Target, a biotin attachment protein from Comamonadaceae (possibly one domain of it): MNITLPDAAWEGVEASVEALVDRWLVQEGDTVRQCQPLATVVLVKASQDIEAPMNGRVTHILVTAGHTFHRGQPIATLERLP
Starting antibody, heavy and light variable domains: VH: QVQLVQSGAEVRKPGASVKVSCKASGDDFSYYRLSWVRQAPGQGLEWMGGIIVEYDFLNYAQAFQGRVTITANESTSTAYMELSSLRSEDTAIYYCARENKKGWVLGYWGAGTLVTVSS VL: DIQMTQSPSTLSASIGDRVTITCRASEGVGGFLAWYQQKPGKAPKLLIYKGSNLASGAPSRFSGSGSGTDFTLTISSLQPDDFATYYCQQIKSPTWTFGGGTKLEIK

This is the structural model for those sequences.
């Protein structure tokens, strides 16, 4: 499944504005639990975490730290685990 | 076309500091990562640090932490690198380089600034 | 910081040879690796980005492969213009690092 910065975080933000991945808290191959922080991002001068939506394994990191992404853009992929 | 124009060659004595400038032409200076890379004579490339002004995103290589300061002036589209407590081993060409967002890599390079540290 | 180890440090080869240069990361970098070519007295030029993508203007005889920790730059048929030093670079972490370089000398 694709990991995104949830739409709620973009409410009131102009469509052309991008967020930056400040750092990754996990690596590809890591097992994560639901609600575990995966990355810290910056949007409109405000820092926030992107959390795992479910228990899983991080399969791919798509946007590395120091790079920007737009609303709806996947920044990682997660494989569901029990 | 993005162009990076660097300041001229510098000569310094050990223990001094040097500040090198890099003026970027083109749009969106504040949105692209600008990095400093050095190369001592006959040696390899060494990433020193980089800045994205818009996001206050600033990182230094561990080897230069505490000696290097990277700043930028958004109104003049100019980045600066200052290296303090100079040693003869710091004699090198210092490049500024800007990321190419398509590849997230250093796609644009300045011509380099020679810094010579000698007594 | 992630350490990047290139090998060999120097390579001699003949025009027409297939040349392989390797780069190993101290930890996994996924596909976030670039290759640069540098000729004497010039700034480096981008050849390969994200492990295997050929940069605009780079000759098609260059290819990149690998992921994780082990990466390869291949020149399928060496040309006189390919005499240069080649560097890998990881962009996985916010503190970027270069490999030590591989100097390619034409016999």
């Amino acid at each position: 499944m694709n990991i995104t910065l949830p739409d709620a975080a973009w409410e009131g933000v102009e469509a052309s504005v991008e967020a930056l991945v400040d750092r990754w808290l996990v690596q590809e191959g890591d097992t994560v639990r639901q609600c575990q922080p995966l990355a810290t991002v910056v949007l409109v001068k405000a820092s926030q975490d992107i959390e795992a939506p479910m228990n899983g394994r991080v399969t791919h990191i798509l946007v590395t730290a120091g790079h920007t992404f737009h609303r709806g853009q996947p920044i990682a992929t997660l494989e569901r685990l029990p | 076309q993005v162009q990076l124009v660097q300041s001229g060659a510098e000569v310094r004595k050990p223990g001094a500091s040097v500040k090198v400038s890099c003026k970027a032409s083109g749009d969106d200076f504040s949105y692209y990562r600008l990095s400093w890379v050095r190369q001592a004579p006959g040696q390899g490339l060494e990433w020193m640090g980089g800045i994205i002004v818009e996001y206050d995103f600033l990182n230094y290589a561990q080897a230069f932490q505490g000696r290097v300061t990277i700043t930028a002036n958004e109104s003049t589209s100019t980045a600066y690198m200052e290296l303090s407590s100079l040693r003869s081993e710091d004699t090198a060409i210092y490049y500024c380089a800007r990321e190419n967002k398509k590849g997230w890599v250093l796609g644009y390079w300045g011509a380099g600034t020679l810094v010579t540290v000698s007594s | 910081d992630i350490q990047m180890t290139q090998s060999p440090s120097t390579l001699s080869a003949s025009i027409g040879d297939r040349v392989t240069i390797t780069c190993r990361a101290s930890e996994g970098v996924g596909g976030f690796l670039a290759w640069y070519q540098q000729k004497p007295g010039k700034a480096p030029k981008l050849l390969i980005y994200k492990g295997s993508n050929l940069a605009s203007g780079a000759p098609s005889r260059f290819s990149g492969s690998g992921s994780g920790t082990d990466f390869t730059l291949t020149i399928s048929s060496l040309q006189p213009d390919d005499f240069a030093t080649y560097y890998c670079q990881q962009i996985k972490s916010p503190t970027w690092t270069f490999g030590g370089g591989t100097k390619l000398e034409i016999k």

Proteins of this family carry biotin on a lysine for use by partner enzymes. Residues are numbered sequentially along each chain, not by an antibody scheme. Every structure here, and every effect on binding, is computed by a structure prediction model scoring the interface; nothing is measured.

The site on the target is mostly strand: Ala19 to Asp22, Val42 and Leu43, Ile61, and Gly66 to Thr68. Loops at Ser16 to Glu18, Glu28, Val44, Leu62, Thr64 and Ala65 edge it. Greasy side chains dominate, with Glu18, Asp22, His67 and Thr68 adding charge and polarity. In the starting pose, heavy Tyr55 sits on Leu20, Val42 and Thr68 and hydrogen-bonds to the backbone of Glu18. Heavy Ile52 and Phe57 cover the Gly66 side, and heavy Trp104 lies on Val63 and His67. The light chain adds Phe32, Pro94 and a backbone hydrogen bond from Ile91 to Thr64.

The first mutant puts leucine in place of light Phe32, which lies on Ile61, Leu62 and Thr64, and glutamate in place of light Pro94, which rests on Ala65. One would expect this mutant, compared with the template, to bind the target more weakly. Leu32 keeps only a slight touch on Thr64, while Glu94 stays on Ala65. Heavy Glu54 gains a salt bridge to Lys45, evidently not enough. Losing the broad aromatic ring is a likely cause, though the two changes are not separated.

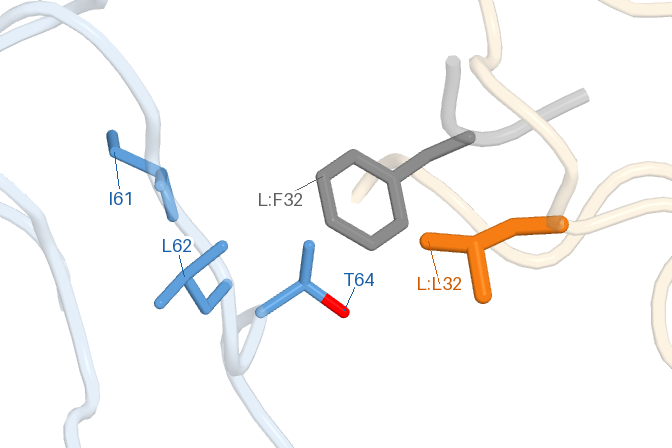
Leucine in place of light Phe32, old side chain gray, new one orange, with target Ile61, Leu62 and Thr64 in blue. In every panel, a dashed line is a polar contact in that particular model; only those that persist from model to model count as bonds in the text.

Next come glutamine in place of heavy Tyr55, the residue on Leu20, Val42 and Thr68, and tyrosine in place of light Phe32. Quick pass on this pair: it seems to hurt binding badly, by prediction. The model settles on no reliable pose, so there are no new contacts to read. Glutamine has no aromatic ring to cover the greasy patch, which may contribute.

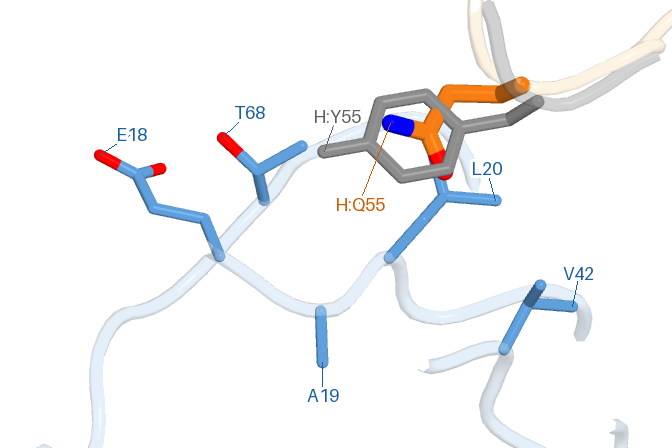
Glutamine in place of heavy Tyr55, laid onto the earlier design's pose, near target Glu18, Leu20, Val42 and Thr68.

This mutant carries tyrosine in place of heavy Phe57, which covers Leu20, Asp22 and Gly66, and arginine in place of heavy Trp104, which covers Val63 and His67. With both changes, predicted binding improves by a large margin, and the pair becomes the template. The pose shifts. Tyr57 stays on Leu20 and Gly66. Arg104 forms a salt bridge with Glu18, hydrogen-bonds to Thr68, and meets His67 through both side chain and backbone. Heavy Tyr31 now reaches Val17, Glu18 and Thr68, while the Glu54 bond to Lys45 is lost. Arginine's positive charge suits Glu18, but credit cannot be split between the changes.

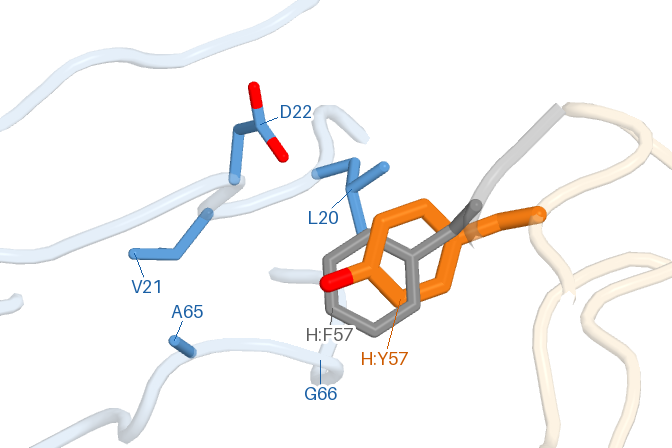
Tyrosine in place of heavy Phe57, beside target Leu20, Asp22 and Gly66.

Now lysine replaces heavy Tyr32, which only grazes Glu18, and histidine replaces heavy Arg104, with its bonds to Glu18, His67 and Thr68. Basically, the pair pushes predicted binding downward. Lys32 picks up a salt bridge with Glu18, but His104 merely rests on His67, and heavy Asp28 ends up near Glu18 with the same charge. The likely cost is the polar network that arginine held.

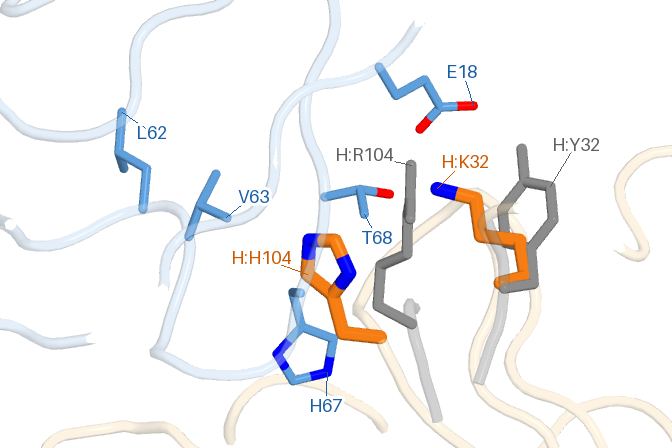
Lysine in place of heavy Tyr32 and histidine in place of heavy Arg104, near target Glu18, His67 and Thr68.

Glutamine then takes the place of heavy Arg104, and lysine that of light Ile91, which touches His67 and bonds to Thr64 through its backbone. One would expect this mutant, compared with the template, to bind the target much more weakly. Gln104 finds hydrogen bonds to His67 and the Leu62 backbone, but not to Thr68, and being neutral it cannot replace the salt bridge with Glu18. Lys91 keeps its backbone bond and loses His67. Either change could be responsible.

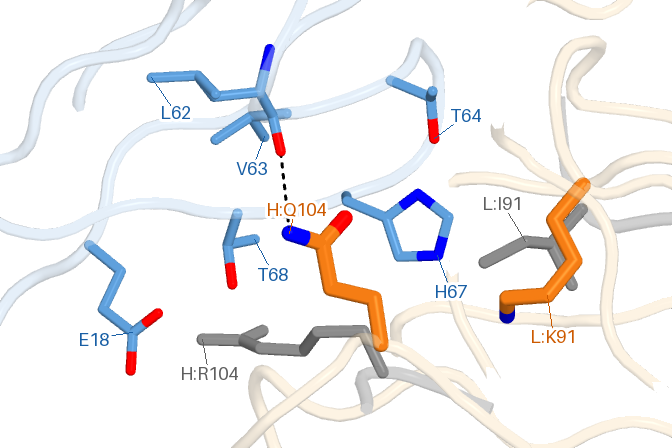
Glutamine in place of heavy Arg104 and lysine in place of light Ile91, near target Glu18, Thr64, His67 and Thr68.

Two neighbors change next: valine in place of heavy Ile52, which rests on Thr68, and proline in place of heavy Val53, which has no steady target contact. Quick pass on these: they seem to help binding, by prediction, and both join the template. Val52 makes only light contact with Leu20, Gly66 and Thr68, and Pro53 still makes none. Elsewhere, Tyr57 gains a hydrogen bond to the Asp22 backbone and Arg104 one to the Thr68 backbone, although Arg104 gives up its salt bridge with Glu18. The contacts do not settle which change matters.

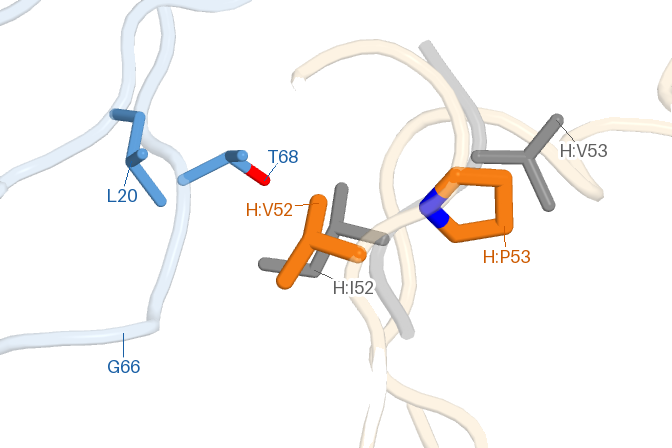
Valine in place of heavy Ile52 and proline in place of heavy Val53, near target Leu20, Gly66 and Thr68.

The following mutant has isoleucine in place of heavy Gly103, which makes no steady contact, and histidine in place of light Ile91, now holding only its backbone bond to Thr64. With these changes, predicted binding weakens. Ile103 still touches nothing steadily and His91 keeps the backbone bond. Heavy Glu99 gains a hydrogen bond to His67, while light Phe32 loses Leu62. These small shifts do not clearly explain the drop.

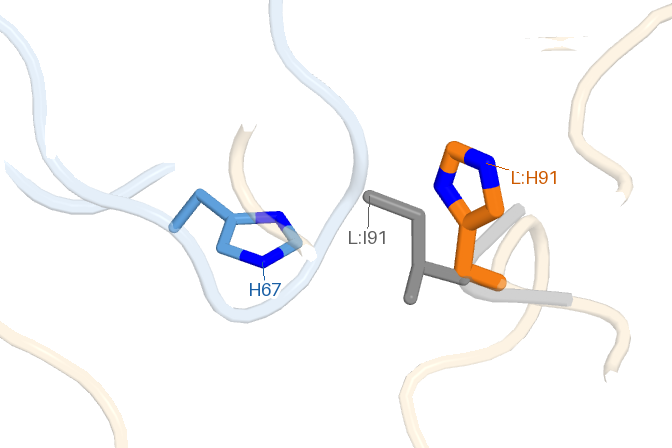
Histidine in place of light Ile91, with target His67.

Here arginine replaces heavy Tyr31, which covers Val17, Glu18 and Thr68 and bonds to Thr68 through its backbone, and phenylalanine replaces heavy Tyr32, at the fringe near Glu18. Basically, the pair pushes predicted binding sharply downward. Arg31 keeps only a hydrogen bond to the Ser16 backbone, and Phe32 has no steady contact. Tyr55 also loses its hold on Val44. Trading an aromatic ring for a charged chain beside Val17 probably hurts.

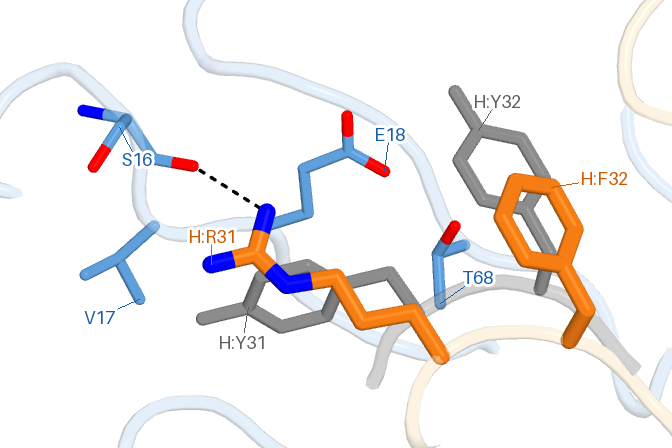
Arginine in place of heavy Tyr31 and phenylalanine in place of heavy Tyr32, near target Ser16, Val17, Glu18 and Thr68.

Phenylalanine now stands in place of heavy Tyr55, whose side chain bonds to the backbone of Glu18 and Val44 and lies on the strands, and glutamate in place of heavy Arg104. One would expect this mutant, compared with the template, to bind the target more weakly. Phe55 keeps most of the greasy contact, but without a hydroxyl it loses both hydrogen bonds. Glu104 makes no steady contact, and Tyr31 loosens too. Both positions give something up.

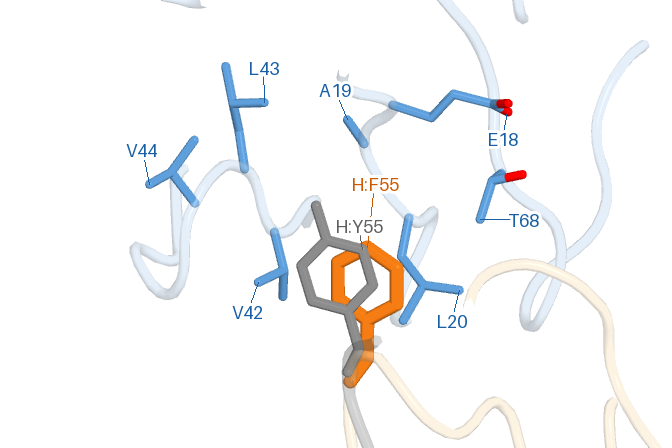
Phenylalanine in place of heavy Tyr55, from the mutant with glutamate at heavy 104, near target Glu18, Leu20, Val42 and Val44.

The same phenylalanine in place of heavy Tyr55 returns, this time with asparagine in place of heavy Arg104, which holds His67 and Thr68. Quick pass on the combination: it seems to hurt binding, by prediction. Phe55 again covers Ala19, Leu20, Val42 and Thr68 without its hydrogen bonds, and Asn104 just brushes His67. The shorter, neutral side chain likely cannot do arginine's work.

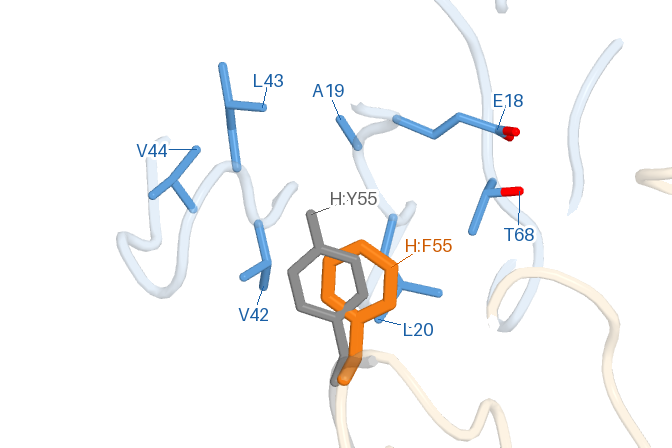
Phenylalanine in place of heavy Tyr55, from the mutant with asparagine at heavy 104, near target Glu18, Leu20, Val42 and Val44.

Asparagine in place of heavy Tyr32 joins glutamine in place of heavy Tyr57, which covers Leu20, Asp22 and Gly66 and bonds to the Asp22 backbone. With this pair, predicted binding weakens greatly. Gln57 keeps only Leu20, Asn32 touches nothing steadily, and Arg104 loses its backbone bond to His67. Loss of the aromatic ring at 57 is the plainest suspect.

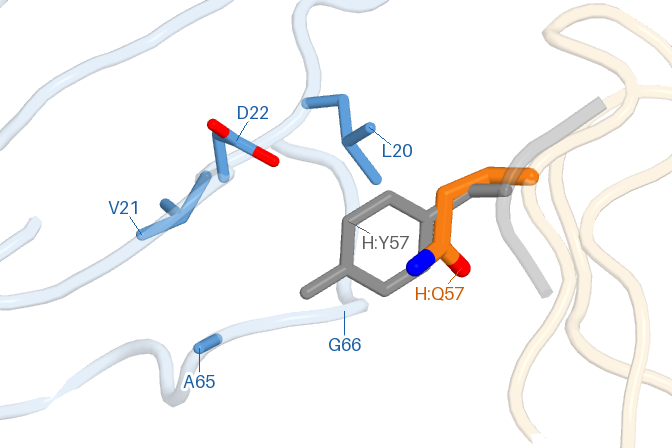
Glutamine in place of heavy Tyr57, near target Leu20, Asp22 and Gly66.

Another mutant sets tryptophan in place of heavy Tyr31, on Val17, Glu18 and Thr68, and valine in place of light Pro94, on Ala65. Basically, these changes push predicted binding downward. Trp31 holds Val17, Glu18 and its backbone bond but no longer covers Thr68; Val94 stays on Ala65. Tyr57 and Glu99 even gain hydrogen bonds, to Asp22 and His67, so the contacts leave the drop largely unexplained.

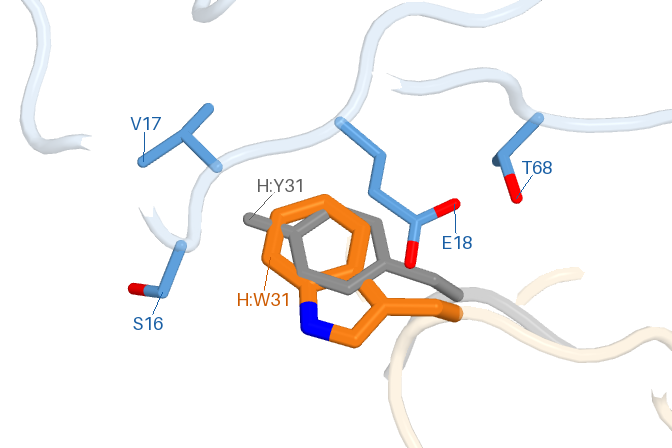
Tryptophan in place of heavy Tyr31, near target Val17, Glu18 and Thr68.

The light chain alone changes next, with isoleucine in place of Phe32, on Ile61, Leu62 and Thr64, and serine in place of Pro94. One would expect this mutant, compared with the template, to bind the target more weakly. Ile32 only skims the three residues that phenylalanine covers, while Ser94 remains on Ala65. Isoleucine is greasy but smaller and not aromatic, which fits the loss.

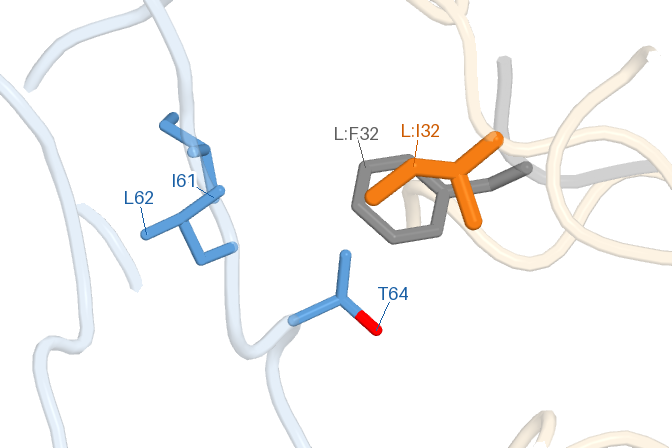
Isoleucine in place of light Phe32, near target Ile61, Leu62 and Thr64.

Asparagine in place of heavy Arg104 now pairs with tyrosine in place of light Phe32. Quick pass on the two: they seem to hurt binding severely, by prediction. New contacts are plentiful: Asn104 bonds to Thr64 and His67, Tyr32 to Glu28, and heavy Lys101 to Glu18 and Thr68. Yet Arg104's bonds to Thr68 and light Ile91's backbone bond to Thr64 vanish. The new polar contacts apparently do not repay the rearrangement.

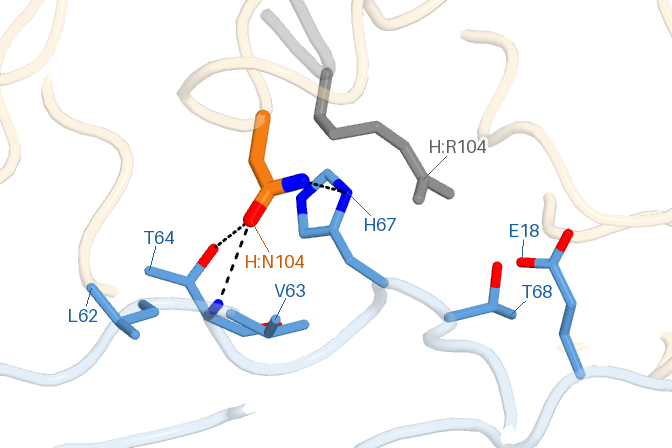
Asparagine in place of heavy Arg104, near target Thr64, His67 and Thr68.

Threonine in place of heavy Tyr31 comes with tryptophan in place of light Phe32. With both, predicted binding weakens by a large margin. Thr31 scarcely reaches Thr68, and Trp32 keeps Leu62 and Thr64 but drops Ile61. Tyr55 also lets go of Val44. The small threonine cannot supply tyrosine's aromatic surface, a probable part of the loss.

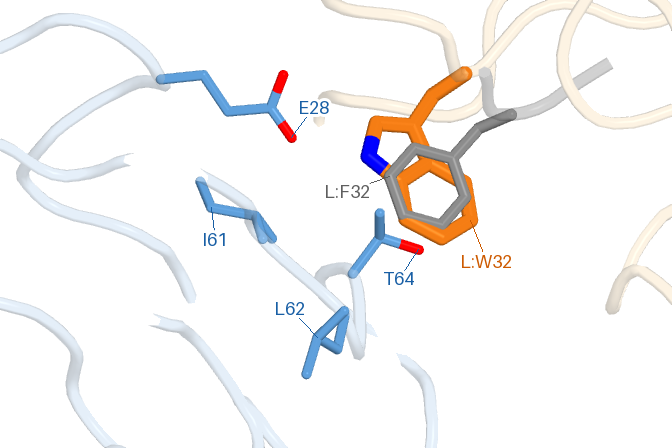
Tryptophan in place of light Phe32, near target Glu28, Ile61, Leu62 and Thr64.

Leucine then replaces heavy Tyr32, near Glu18, and isoleucine replaces heavy Arg104. Basically, the pair pushes predicted binding steeply downward. Leu32 has no steady contact, and Ile104 rests on His67 with none of arginine's hydrogen bonds. A greasy side chain cannot replace those bonds, which likely matters here.

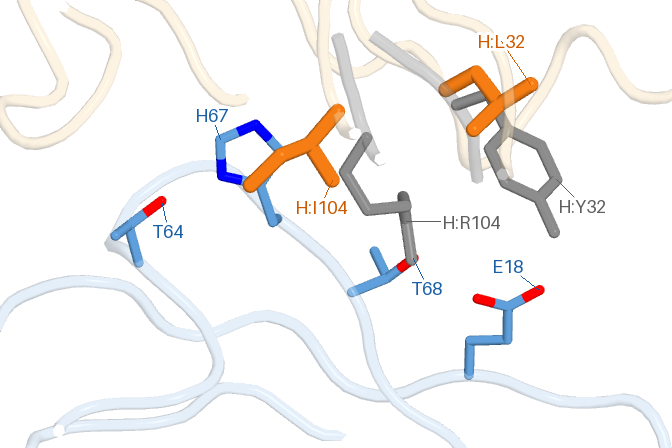
Leucine in place of heavy Tyr32 and isoleucine in place of heavy Arg104, near target Glu18, His67 and Thr68.

The last mutant has serine in place of heavy Val52, lightly touching Leu20, Gly66 and Thr68, and arginine in place of light Ile91, with its backbone bond to Thr64. One would expect it, compared with the template, to bind the target far more weakly. No dependable pose emerges, so the contacts cannot say why. Both changes swap a greasy side chain for a polar one, a possible factor.

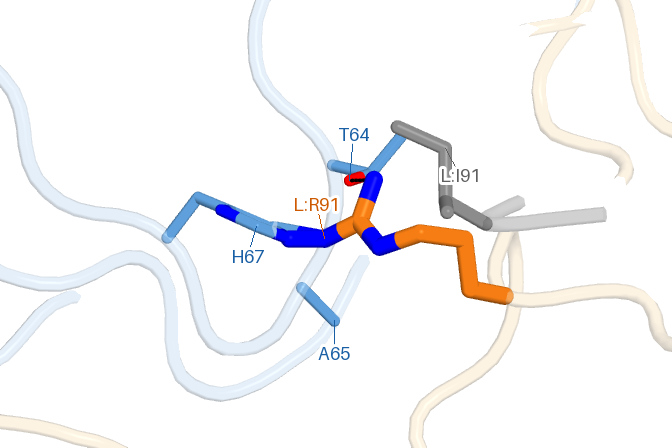
Arginine in place of light Ile91, near target Thr64, Ala65 and His67.

The overall best is therefore the template with valine at heavy 52, proline at 53, tyrosine at 57 and arginine at 104, predicted to bind far better than the start: VH: QVQLVQSGAEVRKPGASVKVSCKASGDDFSYYRLSWVRQAPGQGLEWMGGIVPEYDYLNYAQAFQGRVTITANESTSTAYMELSSLRSEDTAIYYCARENKKGRVLGYWGAGTLVTVSS VL: DIQMTQSPSTLSASIGDRVTITCRASEGVGGFLAWYQQKPGKAPKLLIYKGSNLASGAPSRFSGSGSGTDFTLTISSLQPDDFATYYCQQIKSPTWTFGGGTKLEIK

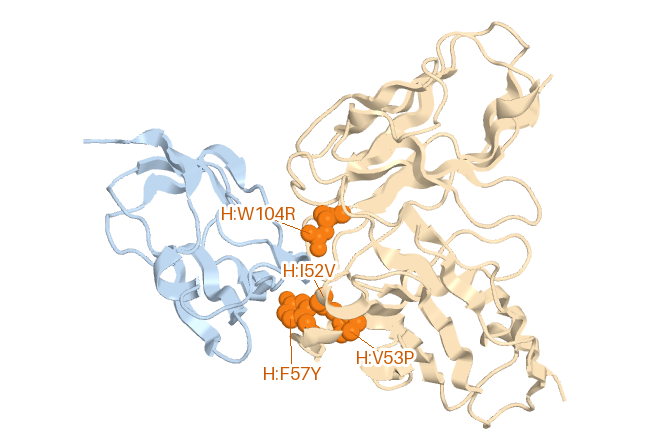
The whole final complex, target pale blue and binder pale orange, with the side chains that differ from the start as orange spheres.

The predictions favor a binder that lays aromatic rings over the strands and keeps polar groups at their edges. Heavy 55 wants tyrosine: phenylalanine keeps the greasy cover but loses the hydrogen bonds, and glutamine fares badly. Heavy 57 also favors tyrosine, over Leu20, Asp22 and Gly66, and heavy 31 favors it beside Val17, Glu18 and Thr68. Heavy 104 favors arginine for His67 and Thr68; histidine, glutamine, asparagine, glutamate and isoleucine all lose ground. Its salt bridge with Glu18 looks dispensable, since the final design lacks it.

On the light chain, phenylalanine at 32 suits Ile61, Leu62 and Thr64 better than leucine, isoleucine, tyrosine or tryptophan appear to. Isoleucine at 91 is best left alone, as no polar replacement helps, even where the backbone bond to Thr64 survives. Proline at 94 is less certain, because its substitutes all keep Ala65. Heavy 32 is similar: it contributes little contact, yet no mutant that changes it gains.

Avoid judging a mutant by one new bond. The hydrogen bond from heavy Glu99 to His67 appears in many weaker mutants and rescues none. Every mutant here carries two changes, so each of these preferences is a lean, and single changes at heavy 104, heavy 55 and light 32 would test them best.